Interviewer: An aspartate in a loop of the target, a nuclear transport factor 2 family protein from Gammaproteobacteria, touches both chains of our starting antibody Fv.

The target reads: MSKELELAKYYFDLSNTSDFTAIATLFDEKSTFCTRNLDYFIGVKNIMSMQKAHHGSYQKLHWEVTTVEEVKSGVIRFEFDFSGLNKVNELIQFSGIEYVVIRDGIIRHIDIRSA

The Fv reads: VH: QVQLQQSGPGLVKPSGTLSLTCAVSGASLSDYSYFSWVRQSPGRGLEWIGGILTTGRTVYSPSLKSRVTMSVDQPKNQFSLHLTSVTAADTAVYYCARKRPGFDYWGQGTLVTVSS VL: DIQLTQSPSSLSVSVGDRVTITCRASQANIGALAWYQQKPGKAPKLLLYAADTLGSGVPSRFSGSGSGTDFTLTISSLQPEDFATYYCQHHYDGYFFGGGTKVEIK

Predicted starting complex, target first:
Amino acid sequence: MSKELELAKYYFDLSNTSDFTAIATLFDEKSTFCTRNLDYFIGVKNIMSMQKAHHGSYQKLHWEVTTVEEVKSGVIRFEFDFSGLNKVNELIQFSGIEYVVIRDGIIRHIDIRSA
Amino acid sequence: QVQLQQSGPGLVKPSGTLSLTCAVSGASLSDYSYFSWVRQSPGRGLEWIGGILTTGRTVYSPSLKSRVTMSVDQPKNQFSLHLTSVTAADTAVYYCARKRPGFDYWGQGTLVTVSS
Amino acid sequence: DIQLTQSPSSLSVSVGDRVTITCRASQANIGALAWYQQKPGKAPKLLLYAADTLGSGVPSRFSGSGSGTDFTLTISSLQPEDFATYYCQHHYDGYFFGGGTKVEIK
């Protein structure tokens, strides 16, 4: 298993535990993040602020990874099923595809699409 | 099985630098892993000091950030803590730990006393 | 910074008792809270993370719950090896520990 694949899997584990202190070490000021709603964020500070706001809109959430593959060196493709219980007790569910691009131990870009 | 073995002096003079090393066995620091230092004293309890990804990227507790540095030596499979300008308030048992979900592996602990 | 207040600070219990320890956070979070067990002279041992997920090798008599500001650790039937101090730890934004709860055998 490549180091990049291991790091990308670790990012998903950290996201599932909402551990933003550790997550922030995986990004830098040049990292980018594109959400499935086509919102685009540049830099670790902005990415963490967005991710905290997203997680904070739920009481409980989980990304269940159904497939993971390093499709090119340092480019990892995840398929996942998301479930989340929001603040008004509604269950939000969708399936998605997430690309995690890693170079030199830094997540360069995350790109999320709805399945 | 991952094991963490600590080393470093247990006595440091006021205004000096506390320096500790954590040697890792059962895993390679050339793999991307996250490690931390945590200290424990009777007055403050458990306190997280900072963390380091094995690529060298760090995050430090805001209260200690101005005095703390951490580093990784991948060839020696070790990571280190340096805390400068120490006072009696820095007397504590210092632990290194690995972070997965949670701090799941801990070193044995090192009592560091700050005394003249 | 997050303050974590544990209750009670200590308790005396008998083997077989159901034990509940609470942890209150000064700021709400999505359940990004861990629990550790520590015995005298030893490093802490991870019990739970993300409020309710058991660490590797942790007996099922340990369970956790909570979100927002109020979290609990429950030991369904106390065993002699469960005599220890228990700490909660916030892991949402920064890592902050509670003051501990000492569980003593009566």
């Amino acid at each position: 298993m490549s180091k990049e694949l291991e790091l990308a899997k670790y990012y998903f584990d950290l996201s599932n535990t909402s551990d933003f202190t550790a997550i922030a070490t995986l990004f830098d000021e040049k990292s980018t993040f594109c959400t499935r709603n086509l919102d685009y964020f540049i830099g670790v500070k902005n990415i963490m602020s967005m991710q905290k706001a997203h997680h904070g809109s739920y009481q409980k959430l989980h990304w269940e990874v159904t497939t993971v593959e390093e499709v090119k060196s340092g480019v990892i493709r995840f398929e996942f099923d998301f479930s989340g219980l929001n603040k008004v007790n509604e269950l939000i569910q969708f399936s998605g595809i997430e690309y995690v691009v890693i170079r030199d131990g830094i997540i360069r870009h995350i790109d999320i699409r709805s399945a | 099985q991952v094991q963490l073995q600590q080393s470093g002096p247990g006595l440091v003079k006021p205004s000096g630098t506390l320096s500790l090393t954590c040697a890792v066995s059962g895993a390679s620091l050339s793999d991307y892993s996250y490690f931390s230092w945590v200290r424990q004293s009777p007055g403050r309890g458990l306190e997280w000091i900072g963390g380091i990804l094995t690529t060298g990227r760090t995050v430090y507790s805001p209260s200690l950030k101005s005095r703390v540095t951490m580093s990784v030596d991948q060839p020696k499979n070790q990571f280190s803590l340096h805390l400068t300008s120490v006072t009696a308030a820095d007397t504590a048992v210092y632990y290194c730990a690995r972070k997965r979900p949670g701090f799941d592996y801990w070193g044995q602990g090192t009592l560091v006393t700050v005394s003249s | 910074d997050i303050q974590l207040t544990q209750s009670p600070s200590s308790l005396s219990v008998s083997v077989g008792d159901r034990v509940t320890i609470t942890c209150r956070a000064s700021q709400a979070n999505i359940g990004a809270l861990a629990w550790y067990q520590q015995k005298p002279g030893k490093a802490p041992k991870l019990l739970l993370y993300a409020a309710d997920t058991l660490g590797s090798g942790v007996p099922s008599r340990f369970s956790g719950s909570g979100s927002g500001t109020d979290f609990t650790l429950t030991i369904s039937s106390l065993q002699p090896e469960d005599f220890a101090t228990y700490y909660c730890q916030h892991h949402y934004d920064g890592y902050f520990f509670g003051g501990g709860t000492k569980v003593e055998i009566k």

How should we read the outcomes?

Designer: Structures and effects alike come from a model, so they are plausible but unverified predictions. Each design is compared with the template, the best so far. Numbering is sequential along each chain. Binder residues are marked VH or VL; the rest, like that aspartate, Asp19, are the target's.

Interviewer: What does VH Y32E do?

Designer: VH Tyr32, in CDR-H1, lies against Lys3, Leu7 and Gly105, hydrogen-bonding to the Gly105 backbone. The replacement is expected to hurt. Glutamate touches Glu6, Leu7 and Tyr10, but loses that bond and probably repels Glu6.

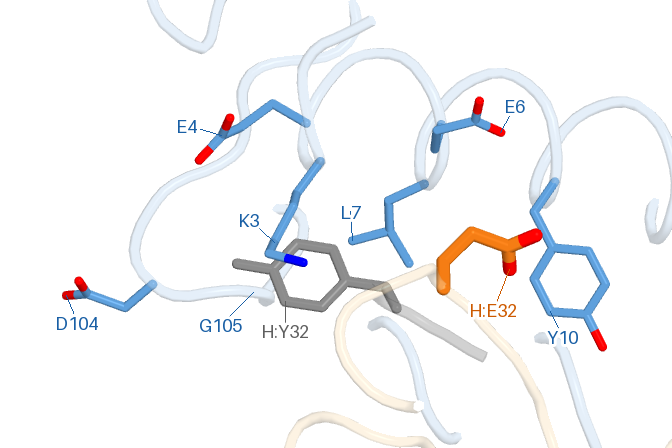
VH Y32E near Lys3, Glu6, Leu7 and Gly105, with the old side chain gray, the new orange and target residues blue. Throughout, dashed lines are the polar contacts of just the one model drawn; the description keeps to bonds found in a majority of the models.

Interviewer: And VH P101R?

Designer: VH Pro101, in CDR-H3, only grazes Thr17. This design is superior by the score and becomes the template. Arginine reaches Asp13 and forms a salt bridge, which likely explains the gain.

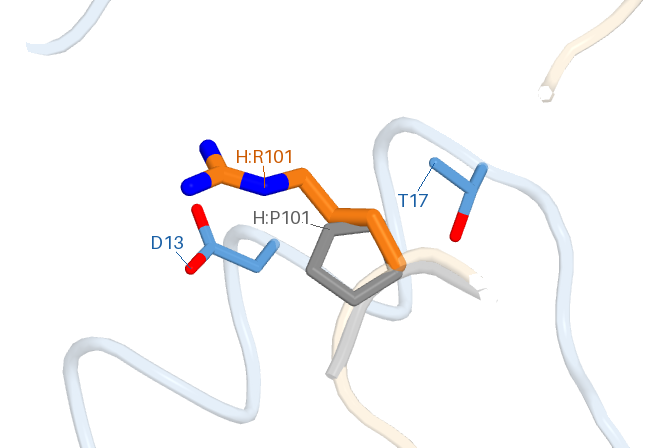
VH P101R with Asp13 and Thr17.

Interviewer: What about VH S33D + VL Y92T?

Designer: VH Ser33 has no lasting contact. VL Tyr92, in CDR-L3, rests on Ser18 and Phe20 and bonds to the Phe20 and Lys52 backbones. The pair is far inferior by the score. Threonine retains only the Phe20 contacts, and the aspartate finds no partner. Losing the ring may matter, though either replacement could be responsible.

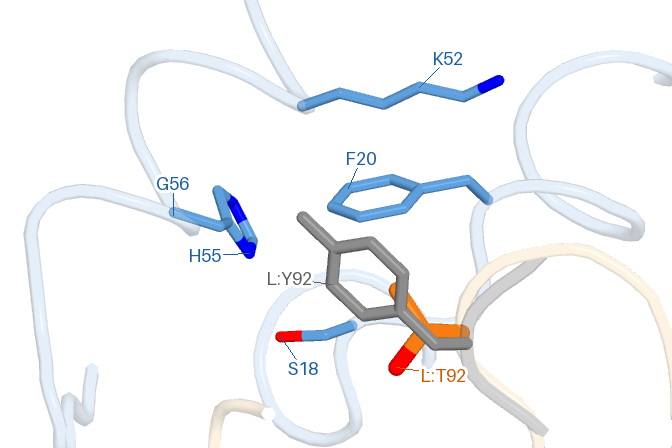
VL Y92T with Ser18, Phe20 and Lys52.

Interviewer: Suppose we take VH S33Y alone?

Designer: From that uninvolved serine, the score is essentially unchanged, so the template stays. Tyrosine makes no stable contact either.

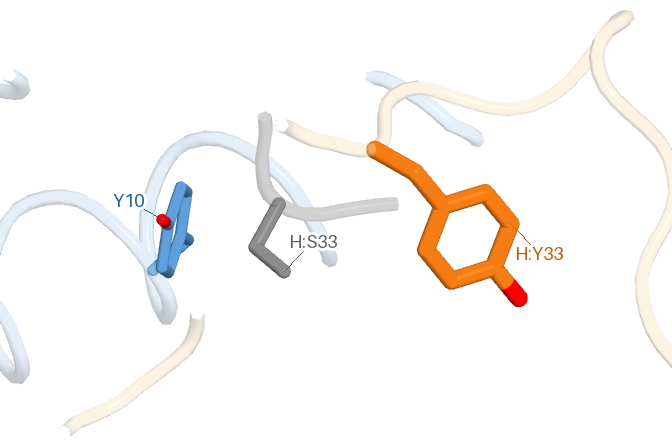
VH S33Y with Tyr10.

Interviewer: How does VH R57E + VL Y49K + VL Y95D fare?

Designer: VH Arg57, in CDR-H2, bonds to the Thr25 and Phe27 backbones and touches Asp28. VL Tyr49 meets Thr17, while VL Tyr95 bonds to Asp19 and contacts Thr21. Together the replacements are expected to hurt badly. Glutamate cannot donate those hydrogen bonds, lysine loses Thr17, and aspartate puts like charge beside Asp19. Each could contribute.

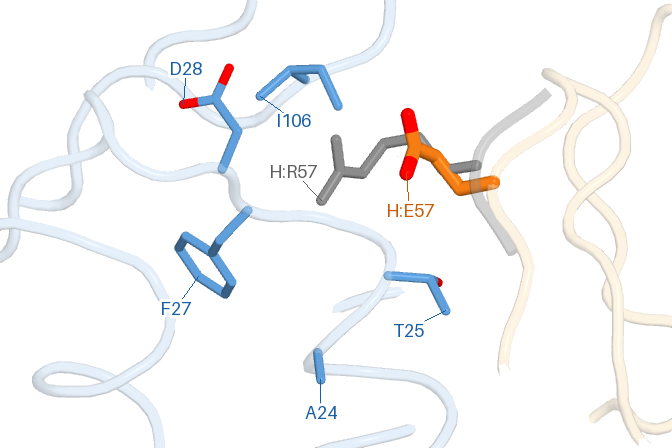
VH R57E with Thr25, Phe27 and Asp28.

Interviewer: And VH S33A + VH R100K + VL G94Q?

Designer: VH Ser33 is free, VH Arg100 pairs with Asp13, and the VL Gly94 backbone bonds to Thr21. By the score, this design is inferior. Glutamine keeps the bond and alanine stays uninvolved, but lysine merely brushes Tyr10 and Leu14. The lost salt bridge is my suspect.

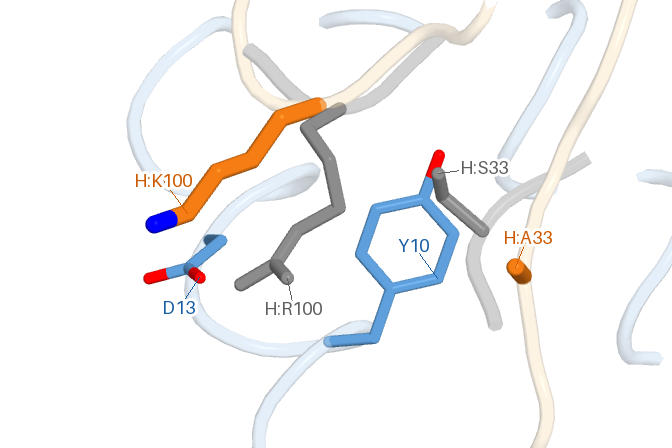
VH R100K + VH S33A with Tyr10 and Asp13.

Interviewer: What happens with VH Y32G + VL Y92W?

Designer: In this template, VH Tyr32 has no persistent contact, while VL Tyr92 engages Ser18, Phe20 and Lys52. The combination is expected to hurt. Tryptophan adds packing on Lys52 and His55 but drops the Lys52 backbone bond; glycine hardly reaches Leu7 and Tyr10. Glycine might loosen CDR-H1, but the contacts don't settle the cause.

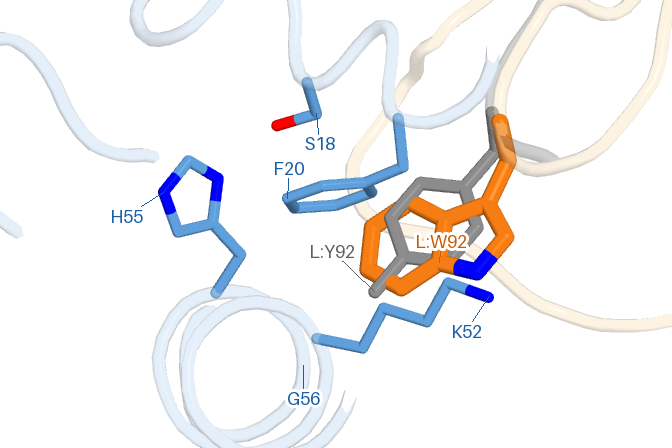
VL Y92W with Ser18, Phe20, Lys52 and His55.

Interviewer: What of VL A32G?

Designer: VL Ala32, in CDR-L1, skims Thr17 and Ser18. Replacing it makes little difference, and we keep the template. Glycine gives up those contacts, which apparently contribute little.

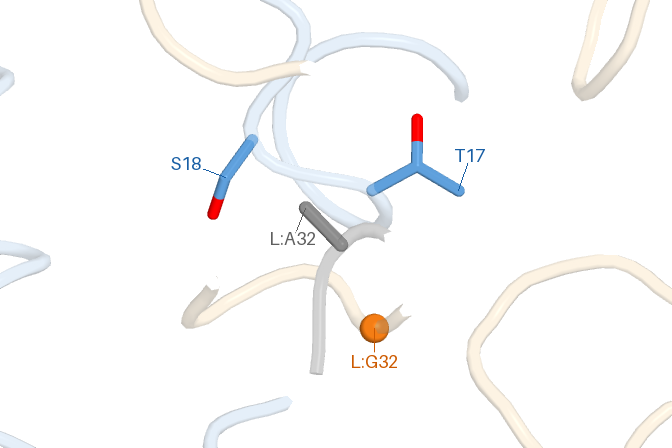
VL A32G with Thr17 and Ser18.

Interviewer: Where does VH S33Y + VL I30S + VL H91S leave us?

Designer: VH Ser33 has no partner, VL Ile30 leans on Tyr58, Gln59 and Leu61, and VL His91 touches Thr17. The design proves superior by the score, so all three enter the template. VL Ser30 bonds to the His55 backbone, VL Ser91 to the Thr17 backbone, and VL Gly31 gains a backbone bond with Gln59. Smaller side chains may let CDR-L1 settle against the target strand. The tyrosine, neutral alone, still lacks contacts, which points toward the serines without separating them.

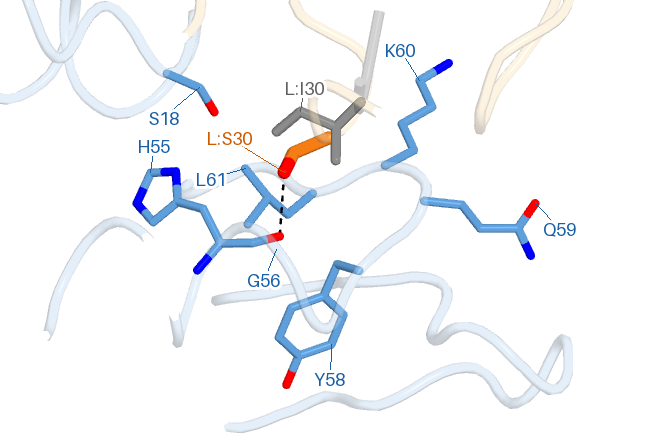
VL I30S with His55, Tyr58, Gln59 and Leu61.

Interviewer: How about VL D52E?

Designer: VL Asp52, in CDR-L2, forms a salt bridge with Lys60. The score stays about level and the template stands. Glutamate makes the same bridge, so either length seems acceptable.

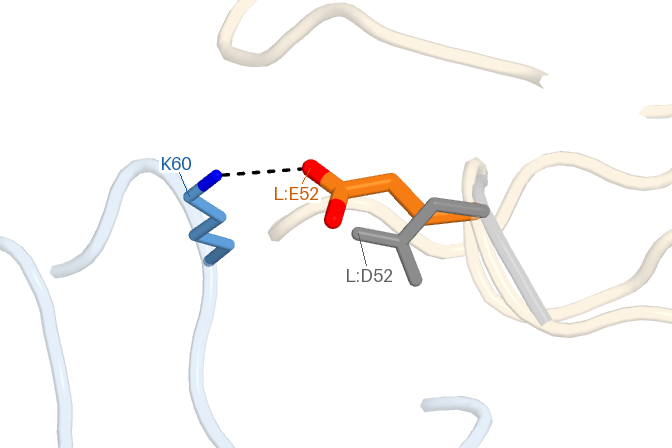
VL D52E with Lys60.

Interviewer: And VH Y34W + VL Y92W?

Designer: VH Tyr34 sits against Tyr10 and Ala22. VL Tyr92 now covers Ser18, Phe20, Lys52 and His55, with bonds to the Phe20, Lys52 and Gly56 backbones. This pair is expected to help, and it becomes the template. VH Trp34 extends to Thr21 and Thr25. VL Trp92 keeps the packing, trading the Lys52 and Gly56 bonds for a backbone bond with Thr21. Elsewhere, VH Lys99 gains Thr17 and VH Arg100 gains Glu6. Broader rings plausibly fill the interface better, but neither is tested alone.

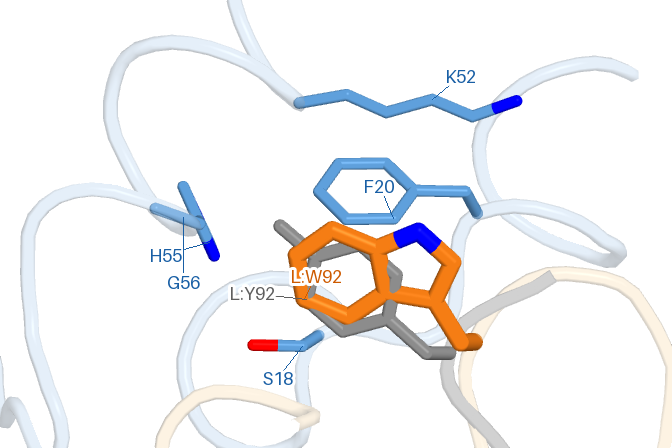
VL Y92W with Ser18, Phe20, Lys52, His55 and Gly56.

Interviewer: What comes of VH S30E + VL S30A?

Designer: VH Ser30 bonds to Lys3 through its backbone. VL Ser30 bonds to the His55 and Tyr58 backbones and touches His55 and Leu61. The result is roughly a tie, leaving the template in place. Glutamate preserves the Lys3 bond, while alanine keeps the packing without the bonds. Smallness may count for more than the hydroxyl at VL position 30.

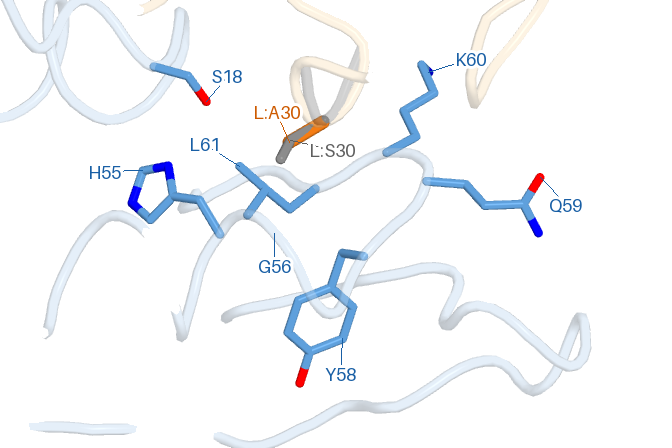
VL S30A with His55, Tyr58 and Leu61.

Interviewer: What about VH R57L + VL Y95N?

Designer: VH Arg57 holds the Thr25 and Phe27 backbones and reaches Ile106; VL Tyr95 engages Asp19 and Thr21. By the score, the design is inferior by a wide margin. Leucine scarcely meets Thr25, and asparagine loses contact. With no acid introduced, the missing interactions themselves seem costly.

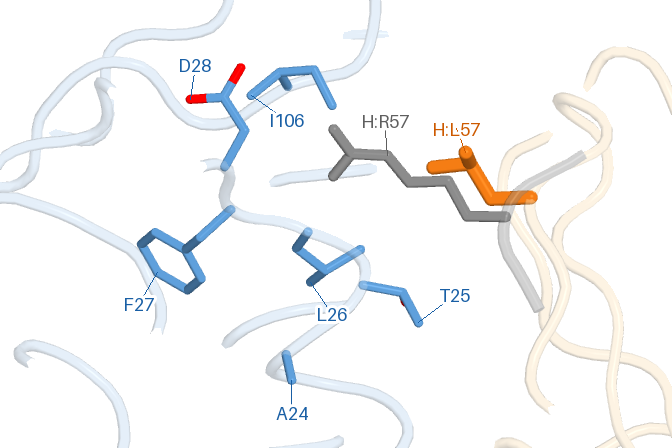
VH R57L with Thr25, Phe27 and Ile106.

Interviewer: And VH K99W + VH R101K + VL W92T?

Designer: VH Lys99 pairs with Asp19 and bonds to Tyr10 and Thr17, VH Arg101 pairs with Asp13, and VL Trp92 spans Ser18, Phe20, Lys52 and His55. We expect these replacements to hurt. Tryptophan still bonds to Tyr10 and Asp19 and lysine still touches Asp13, but both salt bridges vanish. Threonine contacts only Phe20. Lost charge pairing and lost packing may both count.

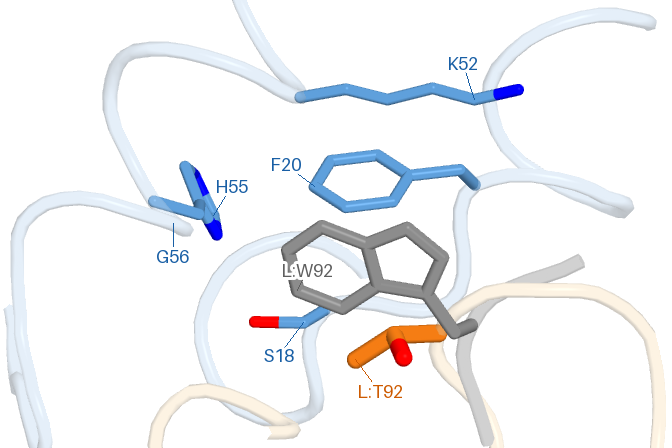
VL W92T with Ser18, Phe20, Lys52 and His55.

Interviewer: How does VH R57Y + VL Y49N + VL A50V compare?

Designer: VH Arg57 has its backbone partners, whereas VL Tyr49 just grazes Thr17, and VL Ala50 skims Asn16 and Lys60. It comes out inferior by the score. Tyrosine rests on Thr25 without those bonds, asparagine has no firm contact, and valine remains peripheral. Losing arginine is the likeliest cause, though it is never replaced alone.

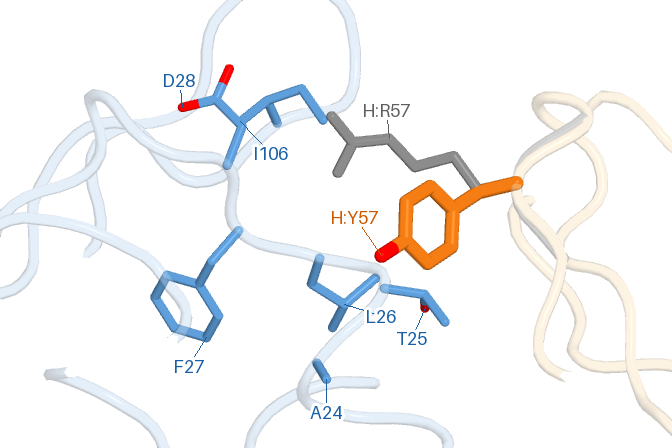
VH R57Y with Thr25, Phe27 and Ile106.

Interviewer: Which design is best overall?

Designer: The template carrying VH S33Y + Y34W + P101R and VL I30S + H91S + Y92W. It is far superior to the start by the score, with a confidently predicted interface.

Its sequences are: VH: QVQLQQSGPGLVKPSGTLSLTCAVSGASLSDYYWFSWVRQSPGRGLEWIGGILTTGRTVYSPSLKSRVTMSVDQPKNQFSLHLTSVTAADTAVYYCARKRRGFDYWGQGTLVTVSS VL: DIQLTQSPSSLSVSVGDRVTITCRASQANSGALAWYQQKPGKAPKLLLYAADTLGSGVPSRFSGSGSGTDFTLTISSLQPEDFATYYCQHSWDGYFFGGGTKVEIK

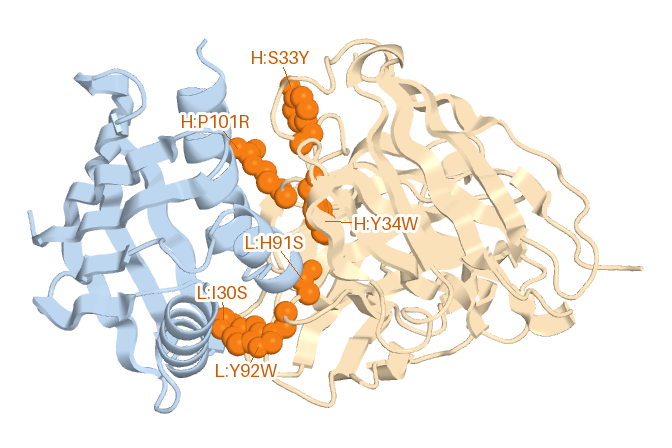
The final complex, with the target pale blue, the binder pale orange and side chains differing from the start as orange spheres.

Interviewer: So what does this target want?

Designer: The predictions favor positive charge in CDR-H3: VH Lys99 facing Asp19, and arginines at VH 100 and 101 facing Asp13. They favor VH Arg57 donating hydrogen bonds to the Thr25 and Phe27 backbones. Aromatic rings suit VH 32 near Leu7, VH 34 near Tyr10, VL 92 near Phe20, and VL 95, whose tyrosine also bonds to Asp19. Small residues appear to suit VL 30 and 91, and either acid at VL 52 pairs with Lys60.

They disfavor acids beside Glu6 or Asp19, lysines in place of the CDR-H3 arginines, and giving up VH Arg57 or the rings at VL 92 and 95. Most of these preferences are inferred from combined replacements; among the gains, only VH P101R is isolated.